Tuning a minibinder against a DUF600 family protein

The target is a DUF600 family protein from Actinosynnema: MAKRQKLNPLQQREILDEVTGMVLDALPQDWDYLELQHHQVGNHLSLAVGLRVAGGGGREWNPSDQIWYLFQDLRSGMYSEGQGTWFSLLYRLERPGRCSVSYEWEQEPAFSAAPPPDEIDLELRRFPRDPEYVPDWFRVRSSA

The starting design is an 88-residue minibinder: MIIYDVSSQESLSKLELEGYWHKEGYAEYIKNGEKVKADELVVIFVDLKKKKARVAIIQFKKGEQTMNWNLDDSDPDVKEVKKKLGLN

This is the structural model for those sequences.
Amino acid sequence: MAKRQKLNPLQQREILDEVTGMVLDALPQDWDYLELQHHQVGNHLSLAVGLRVAGGGGREWNPSDQIWYLFQDLRSGMYSEGQGTWFSLLYRLERPGRCSVSYEWEQEPAFSAAPPPDEIDLELRRFPRDPEYVPDWFRVRSSA
Amino acid sequence: MIIYDVSSQESLSKLELEGYWHKEGYAEYIKNGEKVKADELVVIFVDLKKKKARVAIIQFKKGEQTMNWNLDDSDPDVKEVKKKLGLN
Repeated sequence: MAKRQKLNPLQQREILDEVTGMVLDALPQDWDYLELQHHQVGNHLSLAVGLRVAGGGGREWNPSDQIWYLFQDLRSGMYSEGQGTWFSLLYRLERPGRCSVSYEWEQEPAFSAAPPPDEIDLELRRFPRDPEYVPDWFRVRSSA
Repeated sequence: MIIYDVSSQESLSKLELEGYWHKEGYAEYIKNGEKVKADELVVIFVDLKKKKARVAIIQFKKGEQTMNWNLDDSDPDVKEVKKKLGLN
């Protein structure tokens, strides 16, 4: 499934619109700001959610698991040959509906625990990188 | 600037975008048979039947790509595009 379908900007936007729709349907009425973070190398995941409500307070909230699967679809569809795919996605939603997303291909994600070497190897097998695109923090010599 | 007419697949077939990130902070793509580089793409999703436009700005920095959408109408680029296309 990885690498089967490269997503153009319209297709990426359609996935993000689906995420946004699901989020808006599930958020409490007094939501003000939502942040979703998706960090991944191989099968090593770190997911974070920050919801702020009216009055500025944080509130514990979790999206549908489908949203994380949609982010993984983005990850696969945004692979570029020899350049890998992103390690981190930051989704932001500000009331009444302004959206942004940032993707990071280079900087080490803020994992709670470092990914094991097996997961770094798996990442490079699924989403190969030419040596110049392999980040220093992999600490694994470029295999290309 | 890239315009996608969501009511027509023809506009989608004219764009080939490769390597939407690069260590030097740009994207490379094919436009009218010519290779082009850009560190910012203004992407307009147009629905001509509903006379609506939705604008996204995609930016490329070293190792990072950002998309912003559902932009406020006060944005000068959004205003200019809507004016040129006669859209709301």

All structures and effects on binding described here are computed, and none has been tested at the bench.

The first mutant makes two swaps in the binder, Phe45Tyr and Asn70Tyr. Phe45, on a strand, rests against the target's helical Pro9, Leu10 and Arg13, while Asn70 hydrogen-bonds to the backbone of target Gly97. Does the pair hurt binding? Yes, predicted binding suffers badly. The model finds no reliable placement for the binder, so there are no new contacts to explain why. The starting design remains the parent sequence.

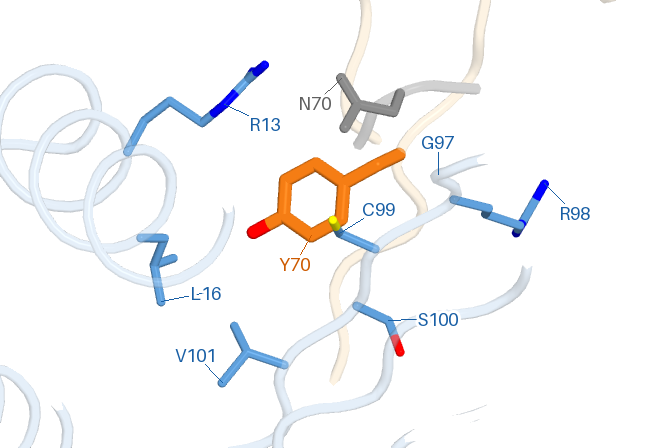
Asn70Tyr, overlaid on the parent's pose near target Arg13, Gly97 and Arg98, with the old side chain gray, the new one orange and target residues blue. The close-ups each come from a single predicted structure, whose polar contacts are dashed; the description keeps to bonds found in a majority of the models.

Next come Met67Ile and Leu71Trp. The binder's Met67 pairs backbone to backbone with target Val101, and its loop residue Leu71 grazes target Arg98. Do these swaps weaken binding? Yes, the prediction is far weaker, and the binder's position is uncertain. A bulky tryptophan may be hard to fit here, but neither swap is tested alone.

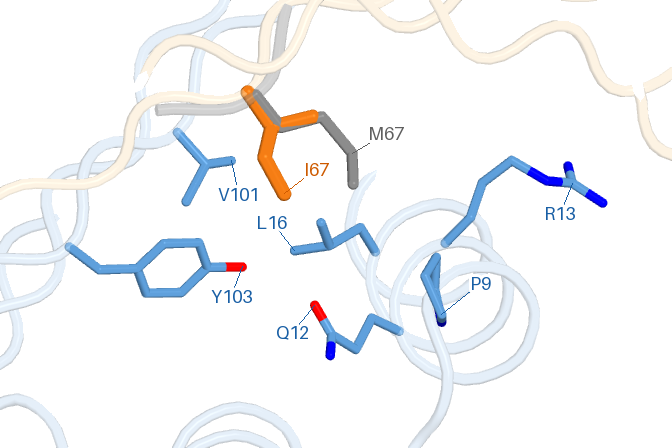
Met67Ile near target Leu16, Val101 and Tyr103.

Tyr4Phe removes a hydroxyl from a ring on the binder's first strand, which lies against target Pro9 and Leu10. Asp73Glu lengthens a loop residue with no lasting target contact. Is this mutant a stronger or weaker binder than the parent sequence? Stronger, by prediction, and both swaps carry forward. Phe4 keeps the old contacts and adds target Asn8, while Glu73 stays out of the interface. The binder's His22 now meets target Trp105, and its Trp21 leaves target Trp105 and Tyr133. Either swap could be responsible.

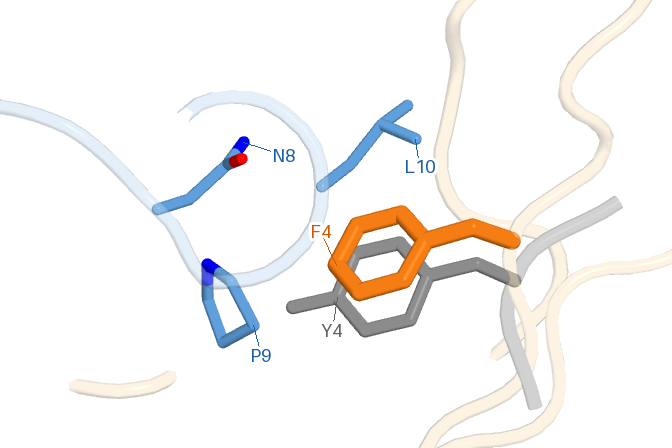
Tyr4Phe beside target Asn8, Pro9 and Leu10.

Val6Ser changes a loop residue that brushes target Leu10, and Glu64Asp shortens a strand residue that began near the like-charged target Glu104. The verdict? Strongly detrimental in the model, which cannot settle on a bound arrangement. Losing a small nonpolar side chain or shifting a negative charge might matter, but no contacts confirm either idea.

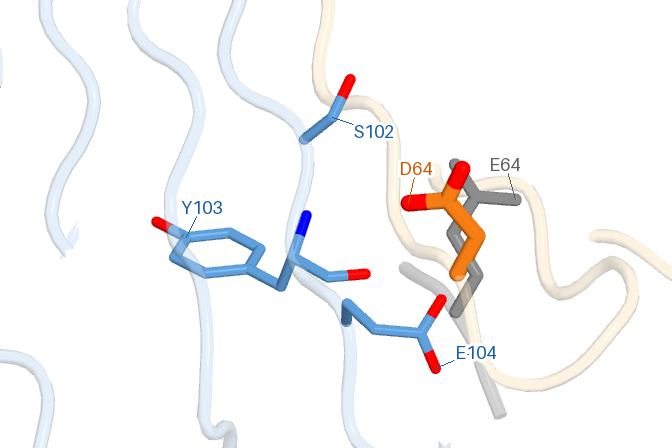
Glu64Asp beside target Ser102, Tyr103 and Glu104.

Phe4Tyr restores the hydroxyl on the ring touching target Asn8, Pro9 and Leu10, while Trp21Asn shrinks a strand residue leaning on target Gln83. Is binding impaired? Not at all; it is predicted to improve, and this becomes the parent sequence. Tyr4 keeps the same partners, Asn21 only skims target Gln83 and Tyr133, and the binder's His22 gains a hydrogen bond to target Ser80. Removing the tryptophan may let the neighboring loop settle better, though the pair shares the credit.

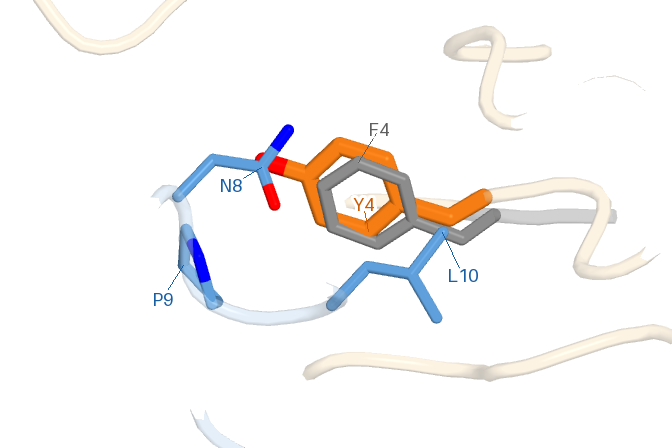
Phe4Tyr beside target Asn8, Pro9 and Leu10.

Gln65Tyr and Thr66Tyr put two rings on the binder strand that pairs with the target. Gln65 shares a backbone hydrogen bond with target Tyr103 and lies against Tyr103 and Trp105, while Thr66 hydrogen-bonds to target Ser102. Do the rings hurt binding? Yes, modeled binding declines. Tyr65 reaches target Gln12 and Met78 but leaves Trp105, and Tyr66 covers target Ser100 and Ser102 without the old hydrogen bond. The binder's Tyr4 also slips off target Asn8 and Pro9, suggesting that the added bulk shifts the whole binder.

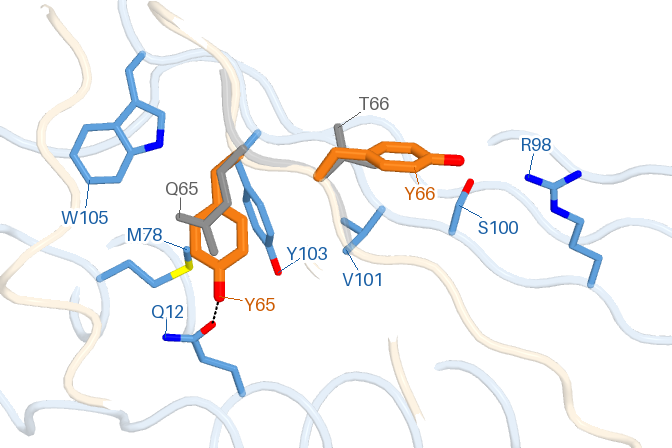
Gln65Tyr and Thr66Tyr among target Gln12, Met78, Ser100, Tyr103 and Trp105.

Gln65Lys changes the same glutamine beside target Tyr103 and Trp105. It comes with Asn70Thr, at a position now only loosely touching target Arg13, Gly97 and Arg98. Do they weaken binding? No, computed binding looks unaffected, and the parent sequence stays. Lys65 keeps the old contacts, touches target Met78 and hydrogen-bonds to target Gln12, while Thr70 remains peripheral. A long, flexible chain with a polar tip probably makes lysine a fair stand-in for glutamine.

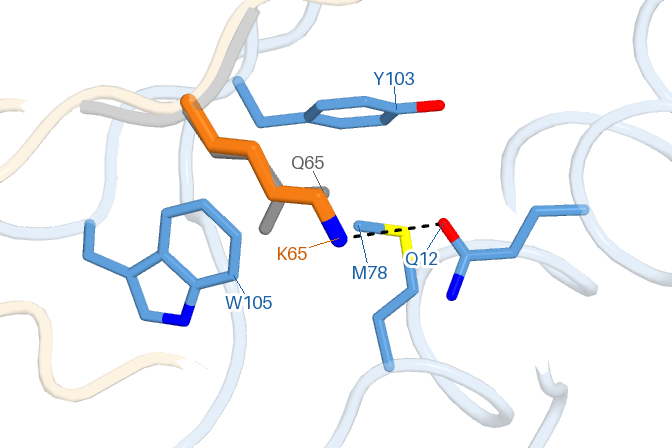
Gln65Lys among target Gln12, Met78, Tyr103 and Trp105.

Phe45Tyr returns, again altering the ring against target Pro9, Leu10 and Arg13. Its partner is Lys62Ile, at a loop position that just reaches target Glu106. Stronger or weaker than the parent sequence? Far weaker, the model predicts. Tyr45 keeps its neighbors and adds a hydrogen bond to the backbone of target Pro9, but the binder's Tyr4 loses target Asn8, Pro9 and Leu10. Both Tyr45 mutants fare very poorly, which suggests that making room for the hydroxyl disturbs this patch.

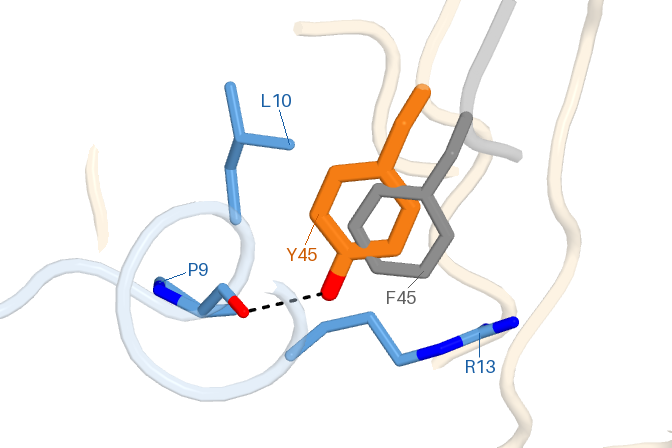
Phe45Tyr against target Pro9, Leu10 and Arg13.

Now take Lys23Pro with Gln65Leu. The binder's loop residue Lys23 forms a salt bridge with target Glu106, hydrogen-bonds to the backbone of target Glu132 and rests on target Tyr133. Gln65 sits against target Tyr103 and Trp105. The verdict? Heavily detrimental to predicted binding. Leu65 preserves the glutamine's contacts, while Pro23 touches target Gln83 and Tyr133 but loses both polar links. Proline may also bend the loop unfavorably, although its effect is not isolated.

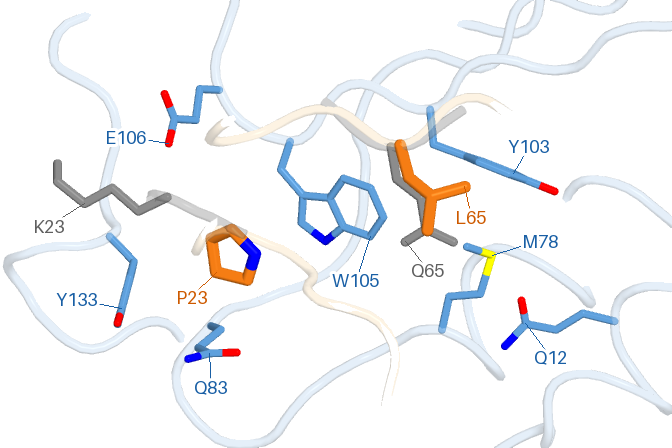
Gln65Leu and Lys23Pro near target Gln83, Tyr103, Trp105, Glu106 and Tyr133.

Gln65Leu is then paired with Gly63Met, which adds a side chain to a loop glycine whose backbone hydrogen-bonds to that of target Trp105. Is binding impaired? Yes, it is predicted to be. Both positions keep their backbone bonds, and Met63 nestles against target Trp105, Glu106 and Tyr133. Yet the binder's Tyr4 comes away from target Asn8, Pro9 and Leu10, so extra contact in one place may cost contact in another.

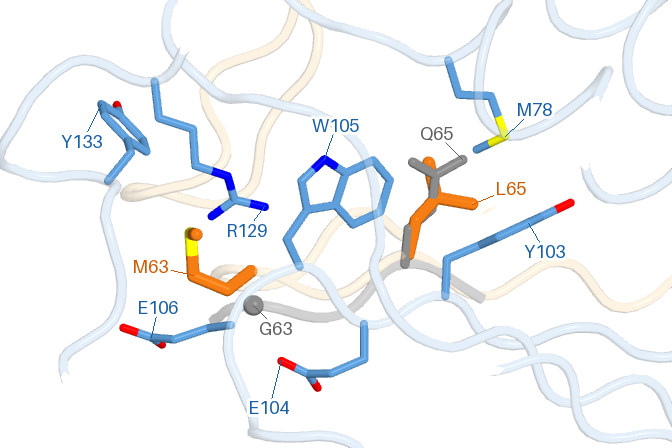
Gln65Leu and Gly63Met near target Tyr103, Trp105, Glu106 and Tyr133.

Tyr4Leu replaces the ring lying on target Asn8, Pro9 and Leu10, and Val6Ile enlarges a side chain that now sits against target Leu10. Does this hurt binding? Yes, expected binding drops. Neither new residue holds a steady contact with the target. Being nonpolar is apparently not enough here, and a flat ring may suit the target's proline better than a branched chain does.

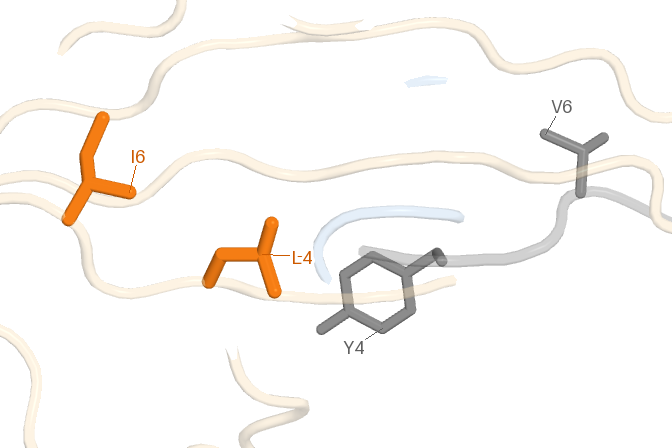
Tyr4Leu and Val6Ile, with the old binder overlaid on the new pose and no target residue near enough to draw.

Val43Trp enlarges a strand residue that grazes target Pro9, while Glu64Ala trims one in light contact with target Ser102, Tyr103 and Glu104. Do they weaken binding? Yes, in the model they do. Trp43 presses on target Pro9 and Ala64 stays marginal, but the binder's Tyr4 loses its hold on target Asn8, Pro9 and Leu10. The large new ring may be crowding out the existing one.

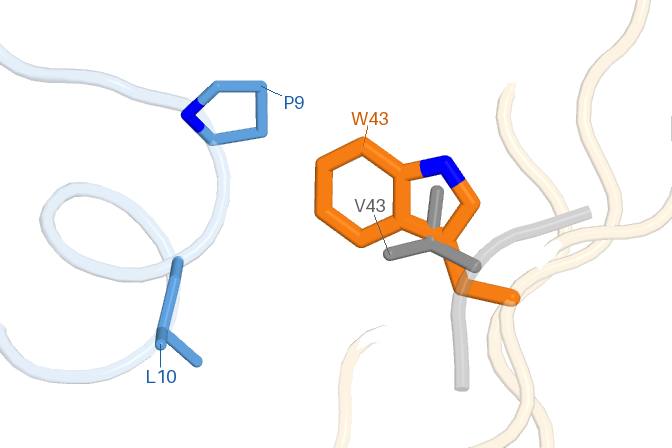
Val43Trp beside target Pro9 and Leu10.

Tyr4Met puts a flexible chain in place of that same ring. Gln9Leu replaces a binder strand residue that touches target Leu10 and hydrogen-bonds to target Glu14. Is the mutant stronger or weaker than the parent sequence? Weaker, by prediction. Neither Met4 nor Leu9 stays in touch with the target, and the binder's Phe45 loses target Pro9. Giving up both a ring and a hydrogen bond probably loosens the grip on this helix.

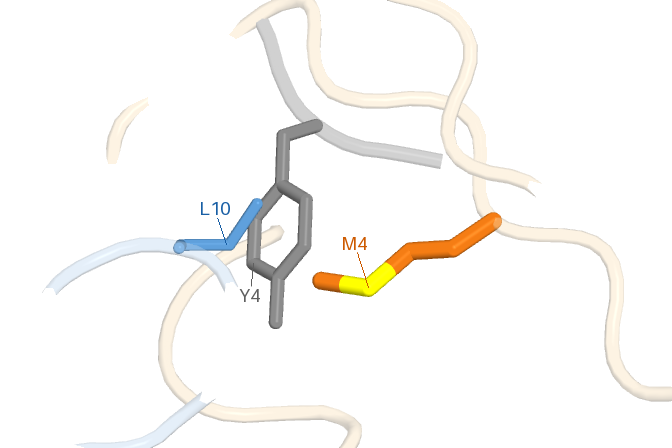
Tyr4Met near target Leu10, with the old binder overlaid on the new pose.

Met67Ile and Trp69Phe both fall on the pairing strand. Met67 makes its backbone bond to target Val101. Trp69 makes one to target Cys99, and its ring lies among target Arg13, Leu16, Tyr91, Cys99, Ser100 and Val101. The verdict? Neutral for predicted binding, so the parent sequence is kept. Both backbone bonds survive. Phe69 covers only target Arg13, Leu16 and Cys99, while Ile67 gains target Leu16, perhaps offsetting the smaller ring. This tolerance of Ile67 casts suspicion on Leu71Trp in the earlier pairing.

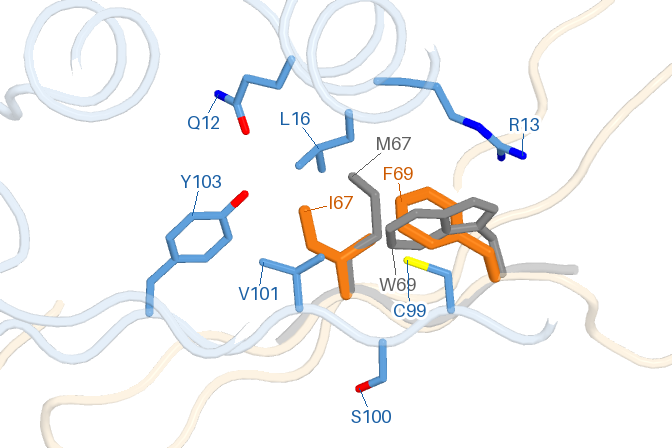
Trp69Phe and Met67Ile among target Arg13, Leu16, Cys99 and Val101.

Tyr4His offers target Asn8, Pro9 and Leu10 a smaller, more polar ring, and Glu64Asp shortens the side chain skimming target Ser102, Tyr103 and Glu104. Is binding impaired? Yes, computed binding falls. His4 makes no lasting contact, although the binder's Met1 moves onto target Pro9 and Leu10, and Asp64 sits close to the negative charge of target Glu104. Lost ring contact and charge repulsion could both contribute.

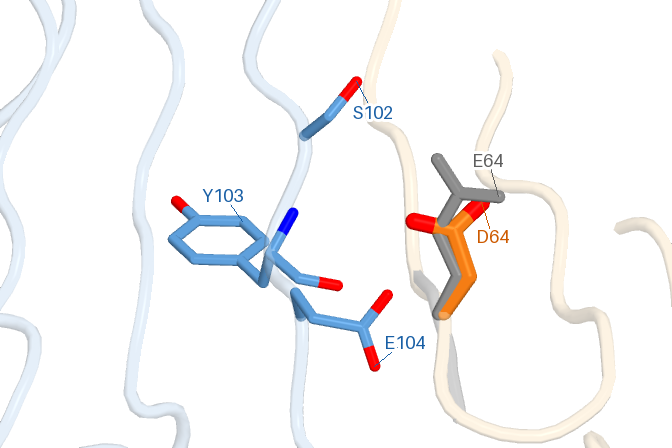
Glu64Asp next to target Ser102, Tyr103 and Glu104.

Tyr4Asn exchanges the ring on target Asn8, Pro9 and Leu10 for a small amide, while Lys62Arg keeps a positive charge at the fringe of target Glu106. Does the pair hurt binding? Yes, severely, according to the model, which yields no trustworthy complex. With no contacts to inspect the cause is uncertain, but the result fits the other mutants that lack tyrosine or phenylalanine at binder position 4.

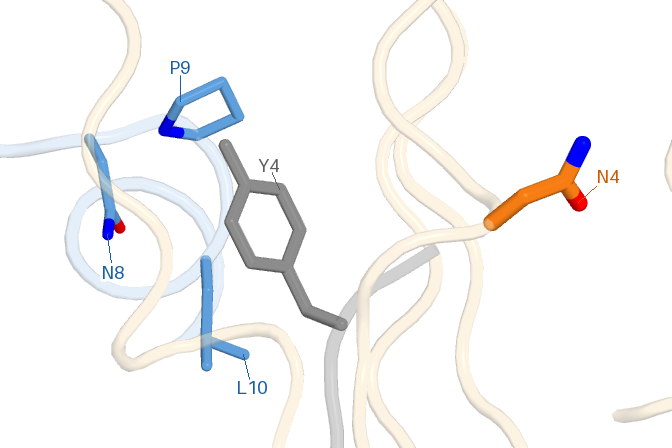
Tyr4Asn, overlaid on the parent's pose beside target Asn8, Pro9 and Leu10.

Lys23Glu reverses the charge of the residue engaging target Glu106, Glu132 and Tyr133, and Phe45Leu shrinks the one against target Pro9, Leu10 and Arg13. Do these swaps weaken binding? No, predicted binding is about level, and the parent sequence stays. Glu23 still rests on target Tyr133 but faces a like charge in target Glu106. Leu45 retains target Leu10 and Arg13. Meanwhile the binder's Val43 picks up target Pro9 and its Arg54 forms a salt bridge with target Asp17. These gains may compensate, or the lysine's salt bridge may matter less than it appears to.

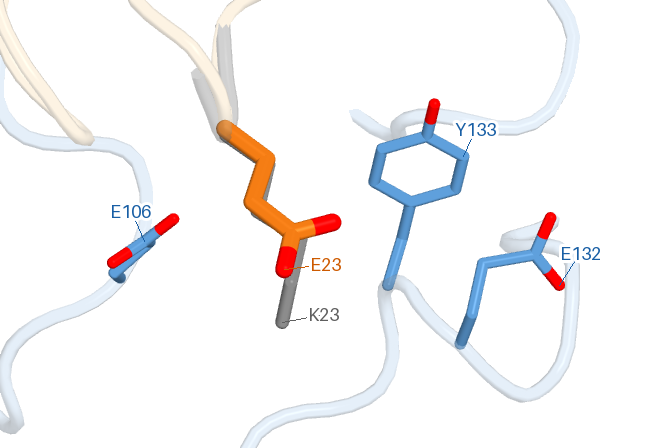
Lys23Glu near target Glu106, Glu132 and Tyr133.

The best-ranked design is the parent sequence established by Phe4Tyr and Trp21Asn: MIIYDVSSQESLSKLELEGYNHKEGYAEYIKNGEKVKADELVVIFVDLKKKKARVAIIQFKKGEQTMNWNLDESDPDVKEVKKKLGLN

With position 4 back to tyrosine, it differs from the start only by Trp21Asn and Asp73Glu. It is predicted to bind far better than the starting design, and its interface is modeled with confidence.

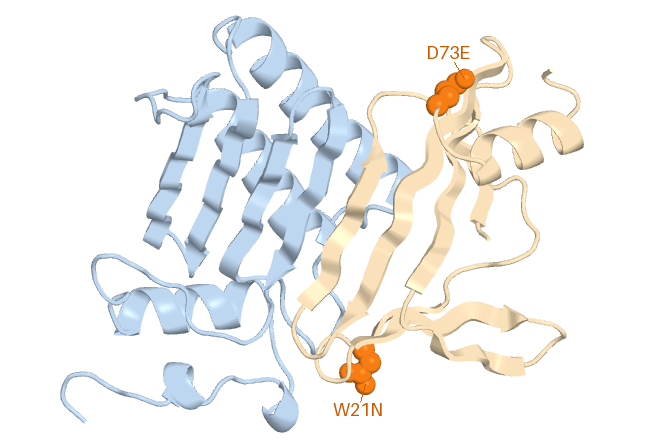
The final complex, with the target pale blue, the binder pale orange and the side chains changed by Trp21Asn and Asp73Glu as orange spheres.

For this target, the predictions favor a binder whose residues 63 to 71 pair backbone to backbone with the target's Gly97 to Trp105. Along that stretch they favor glycine at 63, a long, polar-tipped glutamine or lysine at 65, a hydrogen-bonding threonine at 66 and a nonpolar side chain at 67. An aromatic at 69 fills the space between the target's strand and helix. Nearby, the binder's Tyr20, His22 and Lys23 engage the target around Ser80, Gln83, Glu106 and Tyr133, with a small asparagine at binder position 21 in the best design.

The predictions also favor close cover of target Pro9 and Leu10, using tyrosine or phenylalanine at binder position 4 and phenylalanine or leucine at 45, supported by the binder's Val6, Gln9, Leu17 and Ile58. Because the swaps come in pairs, each preference is an inference. On that evidence, the changes to avoid are smaller side chains at 4, a hydroxyl at 45, proline at 23, and added bulk at 43, 63, 65 or 66 that wins local contacts while pulling the binder's Tyr4 away from the target.